# Side-chain swaps in a minibinder against a PqqD family protein

The target is a PqqD family protein, or possibly one domain of it, from a Verrucomicrobiota bacterium.

Target sequence: MTMDSIVVAGNDQVTTDLDGETIGLQMANGIYFNLNPVGTSVWKLIQEPRKVRRIYEELINEYTVQPEVCERDLLALLQQLAEAQLVIVES

Starting binder, 89 residues: QNSLFFQLYRVDSPESFKGFVESILEHLKRRREEAEEKGEEEDDEKFKKKLKRYFKALKPLGLAWFKKMGLNTEEAKEIVEKEFEKVLQ

A model of the two together, with the target as the first chain:
Amino acid sequence: MTMDSIVVAGNDQVTTDLDGETIGLQMANGIYFNLNPVGTSVWKLIQEPRKVRRIYEELINEYTVQPEVCERDLLALLQQLAEAQLVIVES
Amino acid sequence: QNSLFFQLYRVDSPESFKGFVESILEHLKRRREEAEEKGEEEDDEKFKKKLKRYFKALKPLGLAWFKKMGLNTEEAKEIVEKEFEKVLQ
Repeated sequence: MTMDSIVVAGNDQVTTDLDGETIGLQMANGIYFNLNPVGTSVWKLIQEPRKVRRIYEELINEYTVQPEVCERDLLALLQQLAEAQLVIVES
Repeated sequence: QNSLFFQLYRVDSPESFKGFVESILEHLKRRREEAEEKGEEEDDEKFKKKLKRYFKALKPLGLAWFKKMGLNTEEAKEIVEKEFEKVLQ
């Protein structure tokens, strides 16, 4: 997973929005997930294929966060979602 | 340092569903504590109302999963609602 990777949300998730957060279930493997407001912003951006660098740029523009922390945590989030089959890495 | 992004929880049994419901409670308690540190009050009635909204959103997800696992509607409902009731007490 790198800043030049292209990512998109996987199939077979059922999600709901609540208080700016996302609660979801991957119906194929039984993984429940809860995304906080920043993670929800990421999740909404990847409903269409999107380069990680573009996601990062949106987060830096929208939230007050240190660039190095944002990059590290974004890559960690996307890697964990990919390992849980919630995200597809297309490149 | 706090994660900016998420909790991820695998549910494959009634017991692991209990753990997930408890993790939602702990998440909301933590957010309440953070708000109080900023001087933002959330009384018990308001907190309980928020918790009920979360469980209402979780109910169809829990029902769908347990029914996929082979439980009938009544069995799935009993498990999901029992765990919510324990937390709301």

The site comprises the target's I31–L35 strand edge, a helical flank bearing L77 and Q80, and a hydrophobic sheet face bordered by acidic D19 and E21. The binder pairs a strand with the edge and lays two helices over the face. All structures and binding effects described here are computed, and none is an experimental finding.

Swaps always refer to the binder. Each design is built on and compared with the running best, initially the starting binder.

## The paired strand and neighboring helices

The first design combines L4->R and A64->L. Loop residue L4 touches target D73 and hydrogen-bonds through its backbone to N36; A64, in helix 2, grazes target M27. On this prediction, the pair would make binding stronger, and both swaps carry forward. R4 keeps the backbone bond, while L64 reaches target V14 and M27, plausibly burying more hydrophobic surface.

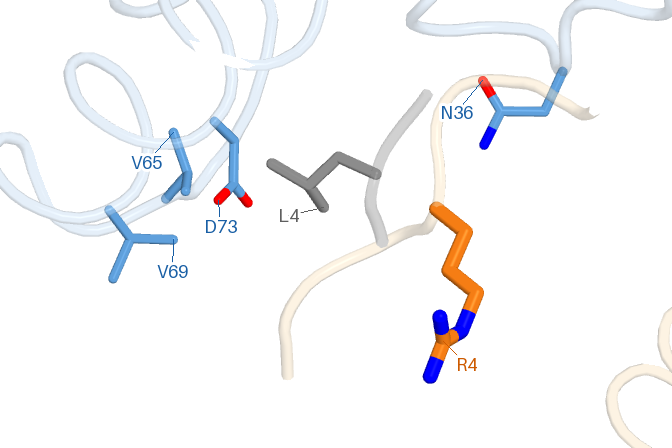
L4->R near target N36, V65, V69 and D73, with the old side chain gray, the new one orange and target residues blue. Throughout, dashed lines are the polar contacts of just the one model drawn; the description keeps to bonds found in a majority of the models.

F20->Q replaces a helix 1 ring lying against target Y32 and F33, while R53->Y replaces a helix 2 arginine salt-bridged to target D19. Taken together, the swaps appear to strongly disfavor predicted binding. No reliable bound arrangement emerges, so contacts cannot explain the result.

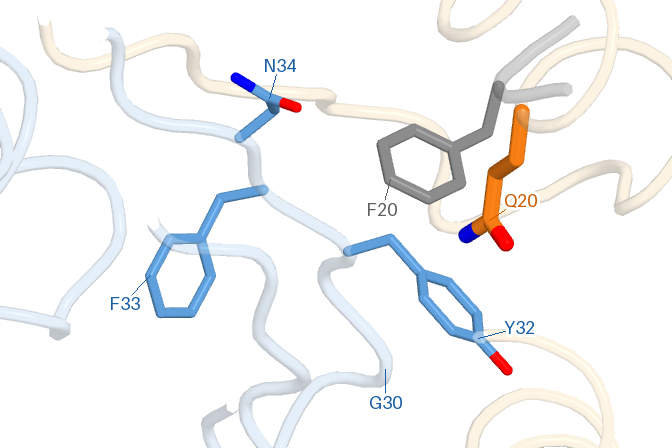
F20->Q laid onto the earlier design's pose, beside target G30, Y32, F33 and N34.

Q7->I and V11->A alter residues whose backbones pair with target N34 and G30, respectively; V11 also touches target Y32. Here is what the swaps do: they raise predicted affinity, giving a new running best. Backbone pairing persists, and A11 nestles against target G30 and Y32. Isoleucine's preference for strands may help, as may alanine's small size.

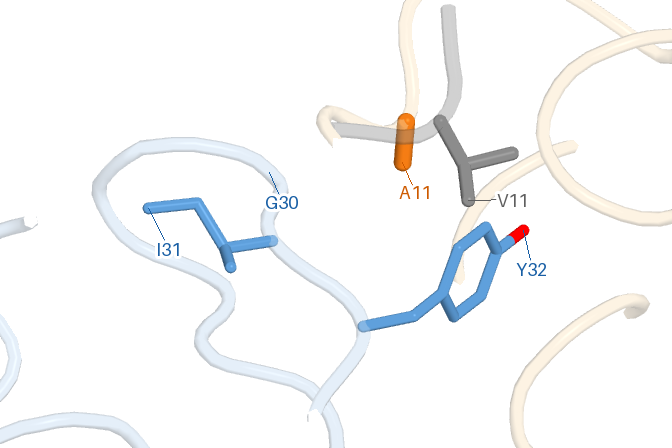
V11->A beside target G30, I31 and Y32.

L8->H changes a strand residue touching target I31 and F33, and L64->A shortens one touching target M27. On this prediction, binding would be much weaker. H8 meets target F33 and A84, while A64 scarcely reaches M27. Losing either leucine's hydrophobic bulk could be responsible.

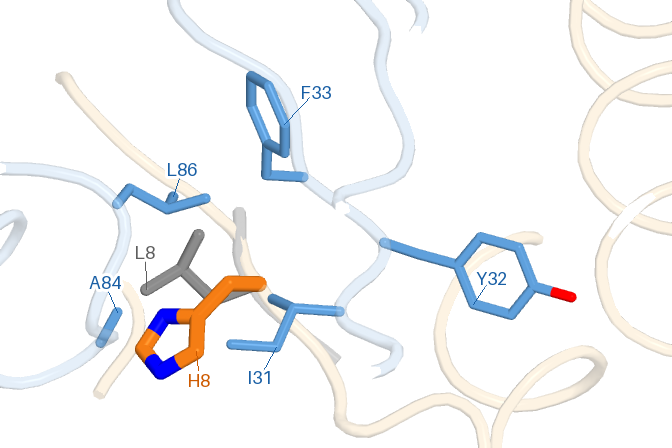
L8->H among target I31, Y32, F33, A84 and L86.

The next design pairs F20->V with L64->V. F20 now spans target I23, Y32, F33 and N34, and L64 rests on target M27. Together, the swaps appear to sharply disfavor computed binding. V64 retains its partner, but V20 keeps only target Y32, suggesting that valine cannot fill the ring's space.

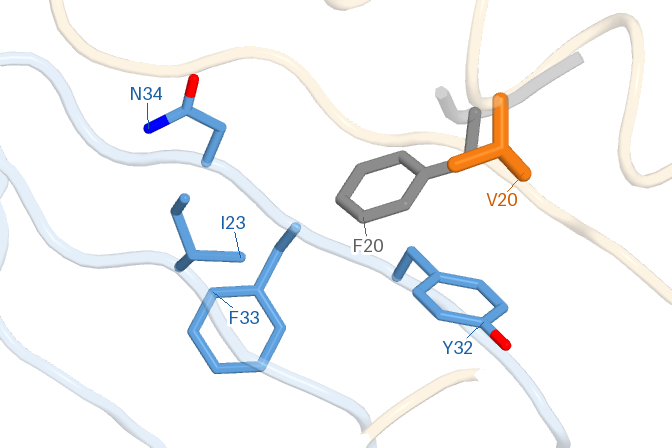
F20->V facing target I23, Y32, F33 and N34.

F20->L alters the same ring, alongside I24->T at a helix 1 contact with target N34. The effect on this binder is a large fall in predicted affinity. L20 touches only target Y32, and T24 has no lasting contact. Hydrophobicity alone may be insufficient at position 20, although the threonine could also contribute.

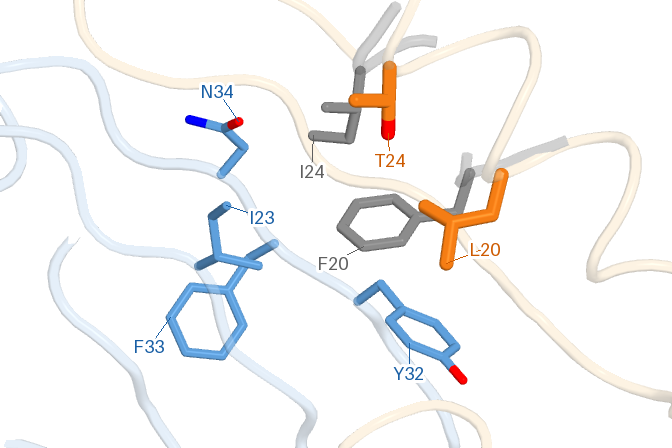
F20->L and I24->T beside target I23, Y32, F33 and N34.

## The N-terminal loop and sheet face

F5->E replaces a loop ring touching target V38, D73 and L77; W65->E replaces a helix 2 ring covering target L25, M27 and G30. On this prediction, binding would be about the same, and the running best stands. E5 keeps backbone pairing with target N36 but approaches like-charged D73, while E65 meets target L25 and Y32. Neither ring seems essential, perhaps because new packing elsewhere compensates.

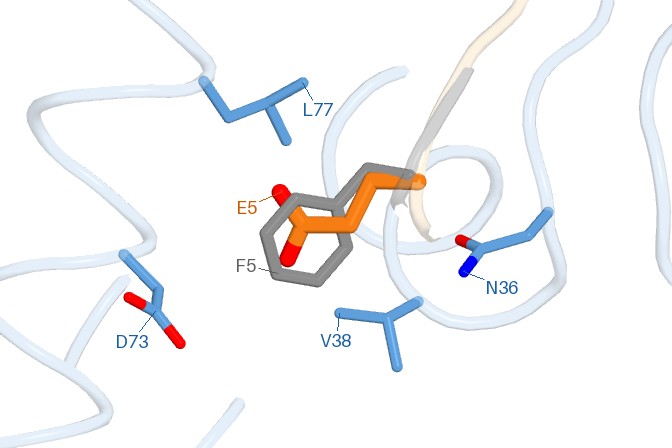
F5->E near target N36, V38, D73 and L77.

F5->L changes that loop ring again, with L8->M at the contact with target I31 and F33. Taken together, they appear to strongly disfavor modelled binding. L5 retains target N36, V38 and L77, while M8 keeps only I31. Since position 5 accepted glutamate, suspicion falls on the flexible methionine, though neither swap is isolated.

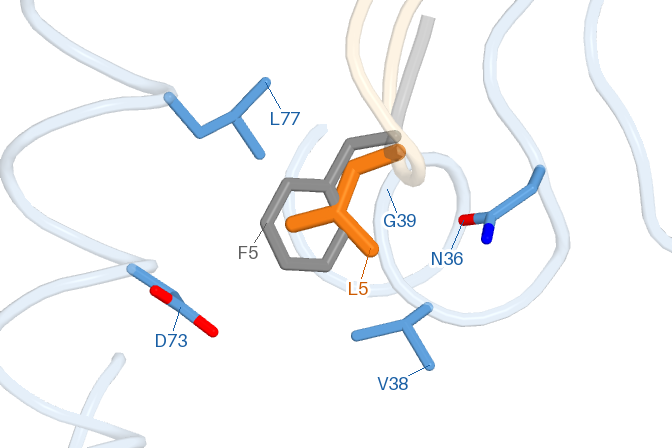
F5->L near target N36, V38, G39, D73 and L77.

A11->K enlarges the residue against target G30 and Y32, and L61->F enlarges a helix 2 residue over target V14, I23, G24 and L25. The result is much lower predicted affinity. The binder shifts: F61 still touches the sheet, but backbone bonds to target G30 and N36 disappear. Crowding at either position may displace the strand.

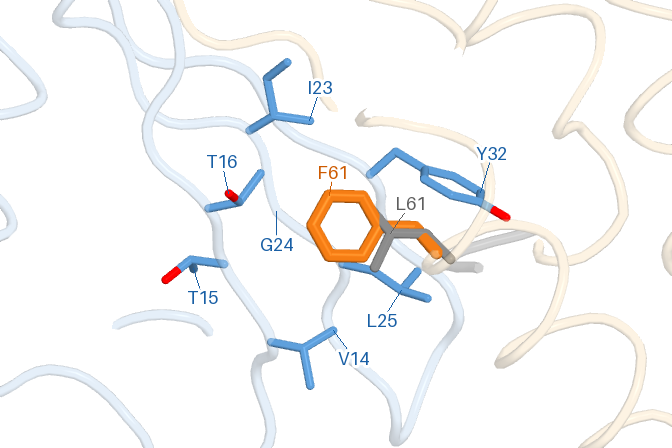
L61->F over target V14, T15, T16, I23, G24, L25 and Y32.

## The acidic rim and strand edge

I7->H changes the residue paired with target N34. It accompanies Y54->H in helix 2, where tyrosine touches target L18 and I23 and hydrogen-bonds to D19 and the L18 backbone. On this prediction, the pair would weaken binding considerably. H7 stays paired, and H54 keeps the packing but loses the hydrogen bonds, possibly through shorter reach.

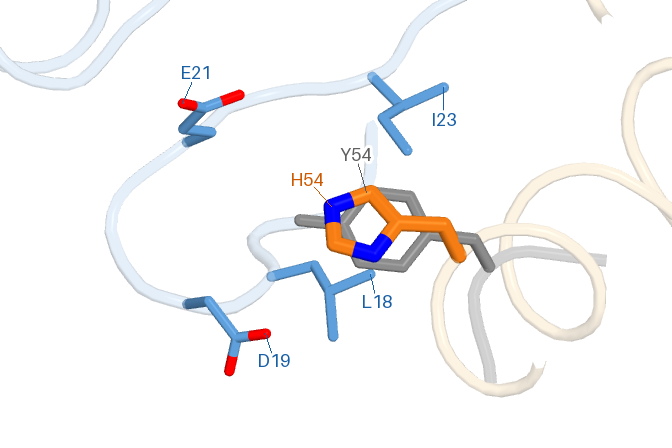
Y54->H beside target L18, D19, E21 and I23.

I7->W and F20->H alter the backbone partner of target N34 and the ring spanning target I23 and Y32–N34. Jointly, they appear to heavily disfavor predicted binding. W7 touches target N34 without backbone pairing, and H20 retains only Y32. Both disturbed pairing and a smaller, more polar ring are plausible causes.

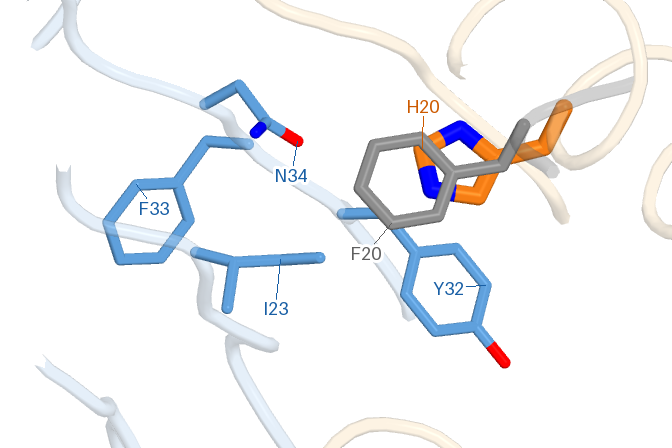
F20->H facing target I23, Y32, F33 and N34.

In helix 1, F17->R replaces a ring against target Y32, and H27->A removes a side chain hydrogen-bonded to target E21. These swaps lower computed affinity steeply. The binder cannot be placed with confidence, leaving the structural cause unresolved.

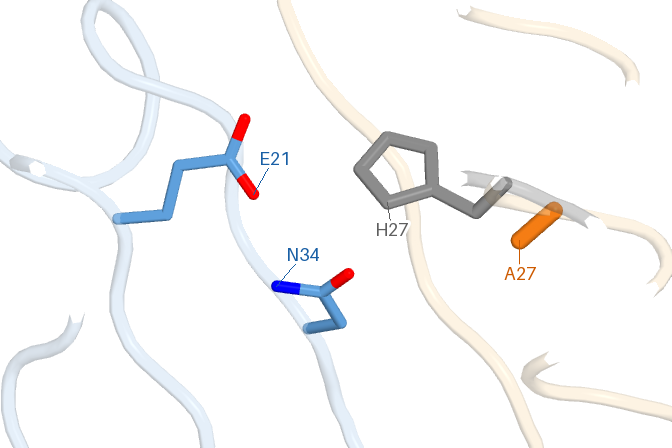
H27->A near target E21 and N34.

L8->A trims the leucine against target I31 and F33, while R31->H replaces a helix 1 arginine salt-bridged to target E21. On this prediction, binding would be far weaker. A8 only brushes the strand, and H31 makes no stable contact. Lost packing and lost charge pairing may both matter.

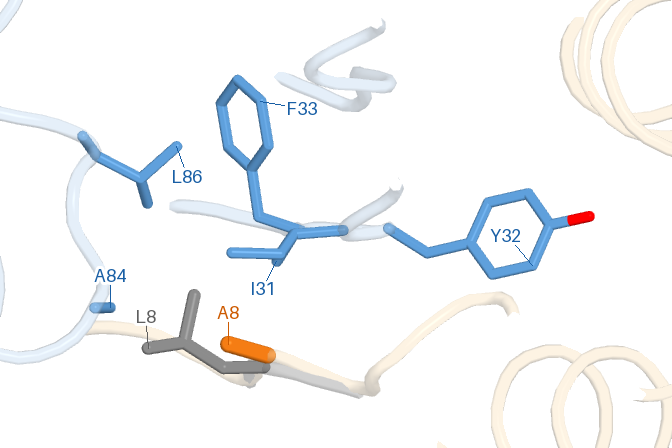
L8->A among target I31, Y32, F33, A84 and L86.

## The helical flank and acidic rim

F6->V shrinks a strand residue touching target L77, Q80 and L81; K50->R changes a helix 2 residue grazing target D19. Together, they appear to favor predicted binding, and both join the running best. V6 sits against target L35 and L77, binder S3 gains a hydrogen bond to target Q80, and R50 remains peripheral. Compact, strand-favoring valine may fit better, though its effect is not isolated.

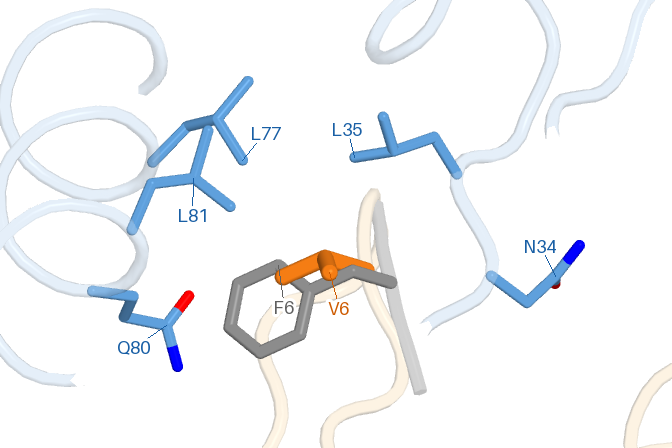
F6->V beside target N34, L35, L77, Q80 and L81.

R50->L alters that marginal contact with target D19. It comes with Y54->I, where tyrosine touches target L18 and I23 and now hydrogen-bonds to E21. The effect is a large drop in modelled affinity. L50 rests against target D19, and I54 keeps only L18. Nonpolar side chains probably suit this acidic rim poorly.

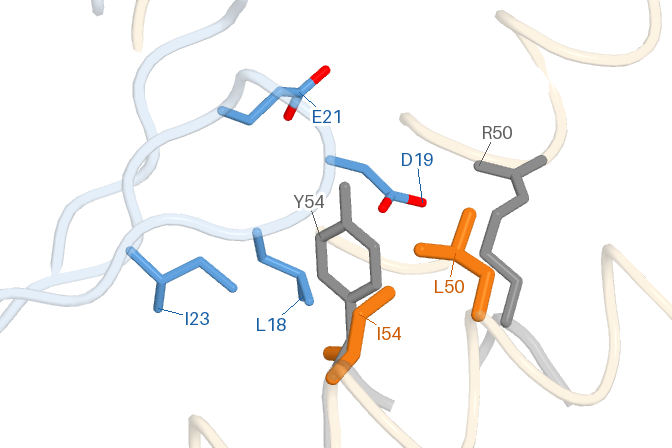
Y54->I and R50->L near target L18, D19, E21 and I23.

S3->I replaces a loop serine hydrogen-bonded to target Q80, and F5->E replaces the ring against target N36, V38, D73 and L77. On this prediction, binding would be little different, and neither swap is kept. E5 hydrogen-bonds to target N36 without backbone pairing. I3 reaches target V38, C70, D73 and L74, perhaps standing in for the ring.

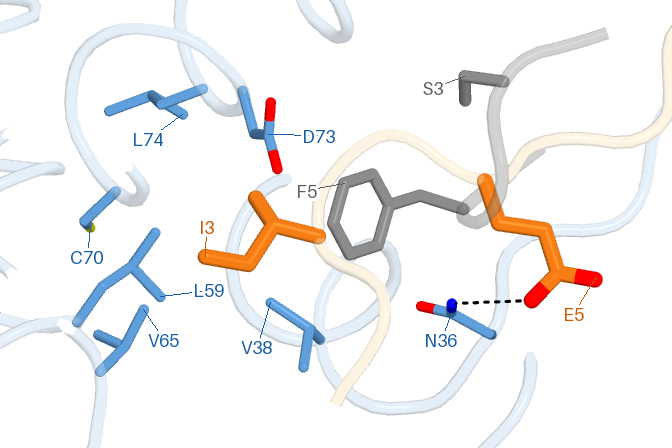
F5->E and S3->I near target N36, V38, C70, D73 and L74.

R10->P changes a strand residue skimming target G30 and I31, while Y54->R changes the contact with target L18, I23 and E21. Taken together, they appear roughly neutral for predicted binding and are not carried forward. P10 remains marginal. R54 preserves the packing, salt-bridges to target E21 and hydrogen-bonds to N34, suggesting that a long side chain with a polar tip can replace tyrosine.

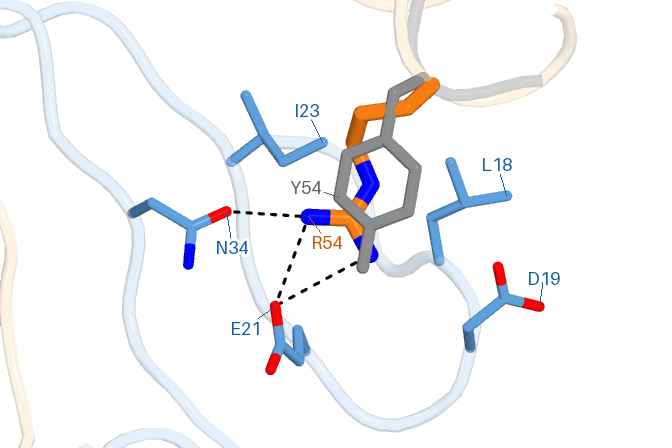
Y54->R beside target L18, D19, E21, I23 and N34.

L8->Q alters a leucine now against target Q80 and A84, and F20->L replaces the ring over target Y32, F33 and N34. The swaps greatly lower predicted affinity. Q8 meets target I31, and L20 again holds only Y32. Added polarity and reduced coverage are both likely costs.

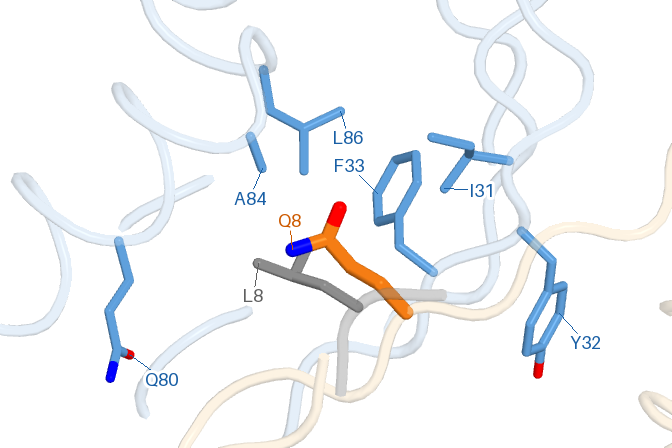
L8->Q among target I31, Y32, F33, Q80, A84 and L86.

## The whole interface

The overall best design carries L4->R, F6->V, Q7->I, V11->A, K50->R and A64->L. It is predicted to bind far better than the start, with a confidently modelled interface.

Final sequence: QNSRFVILYRADSPESFKGFVESILEHLKRRREEAEEKGEEEDDEKFKKRLKRYFKALKPLGLLWFKKMGLNTEEAKEIVEKEFEKVLQ

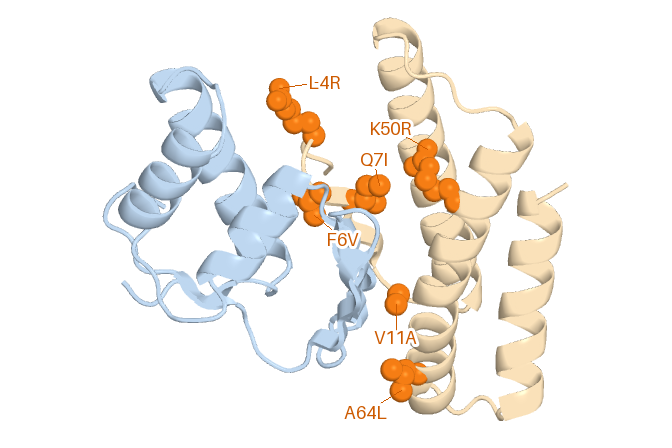
The final complex, with the target pale blue, the binder pale orange and side chains that differ from the start as orange spheres.

The predictions favor a binder whose backbone at positions 5, 7, 9 and 11 pairs with target N36, N34, Y32 and G30. Because swaps came in pairs, individual preferences are inferences. Along this stretch, they point to β-branched V6 and I7, leucine at 8 and a small residue at 11, with more freedom at 3, 5 and 10.

Over the sheet face, the predictions favor binder F20, since every design replacing it fares far worse, along with leucines at 61 and 64. At the acidic rim, they favor retaining hydrogen-bond donors and positive charges: binder H27, R31, R53 and tyrosine or arginine at 54. They argue against smaller or polar replacements at 8 and 20, added bulk at 11 and 61 together, and side chains that give up polar contacts with target D19 and E21.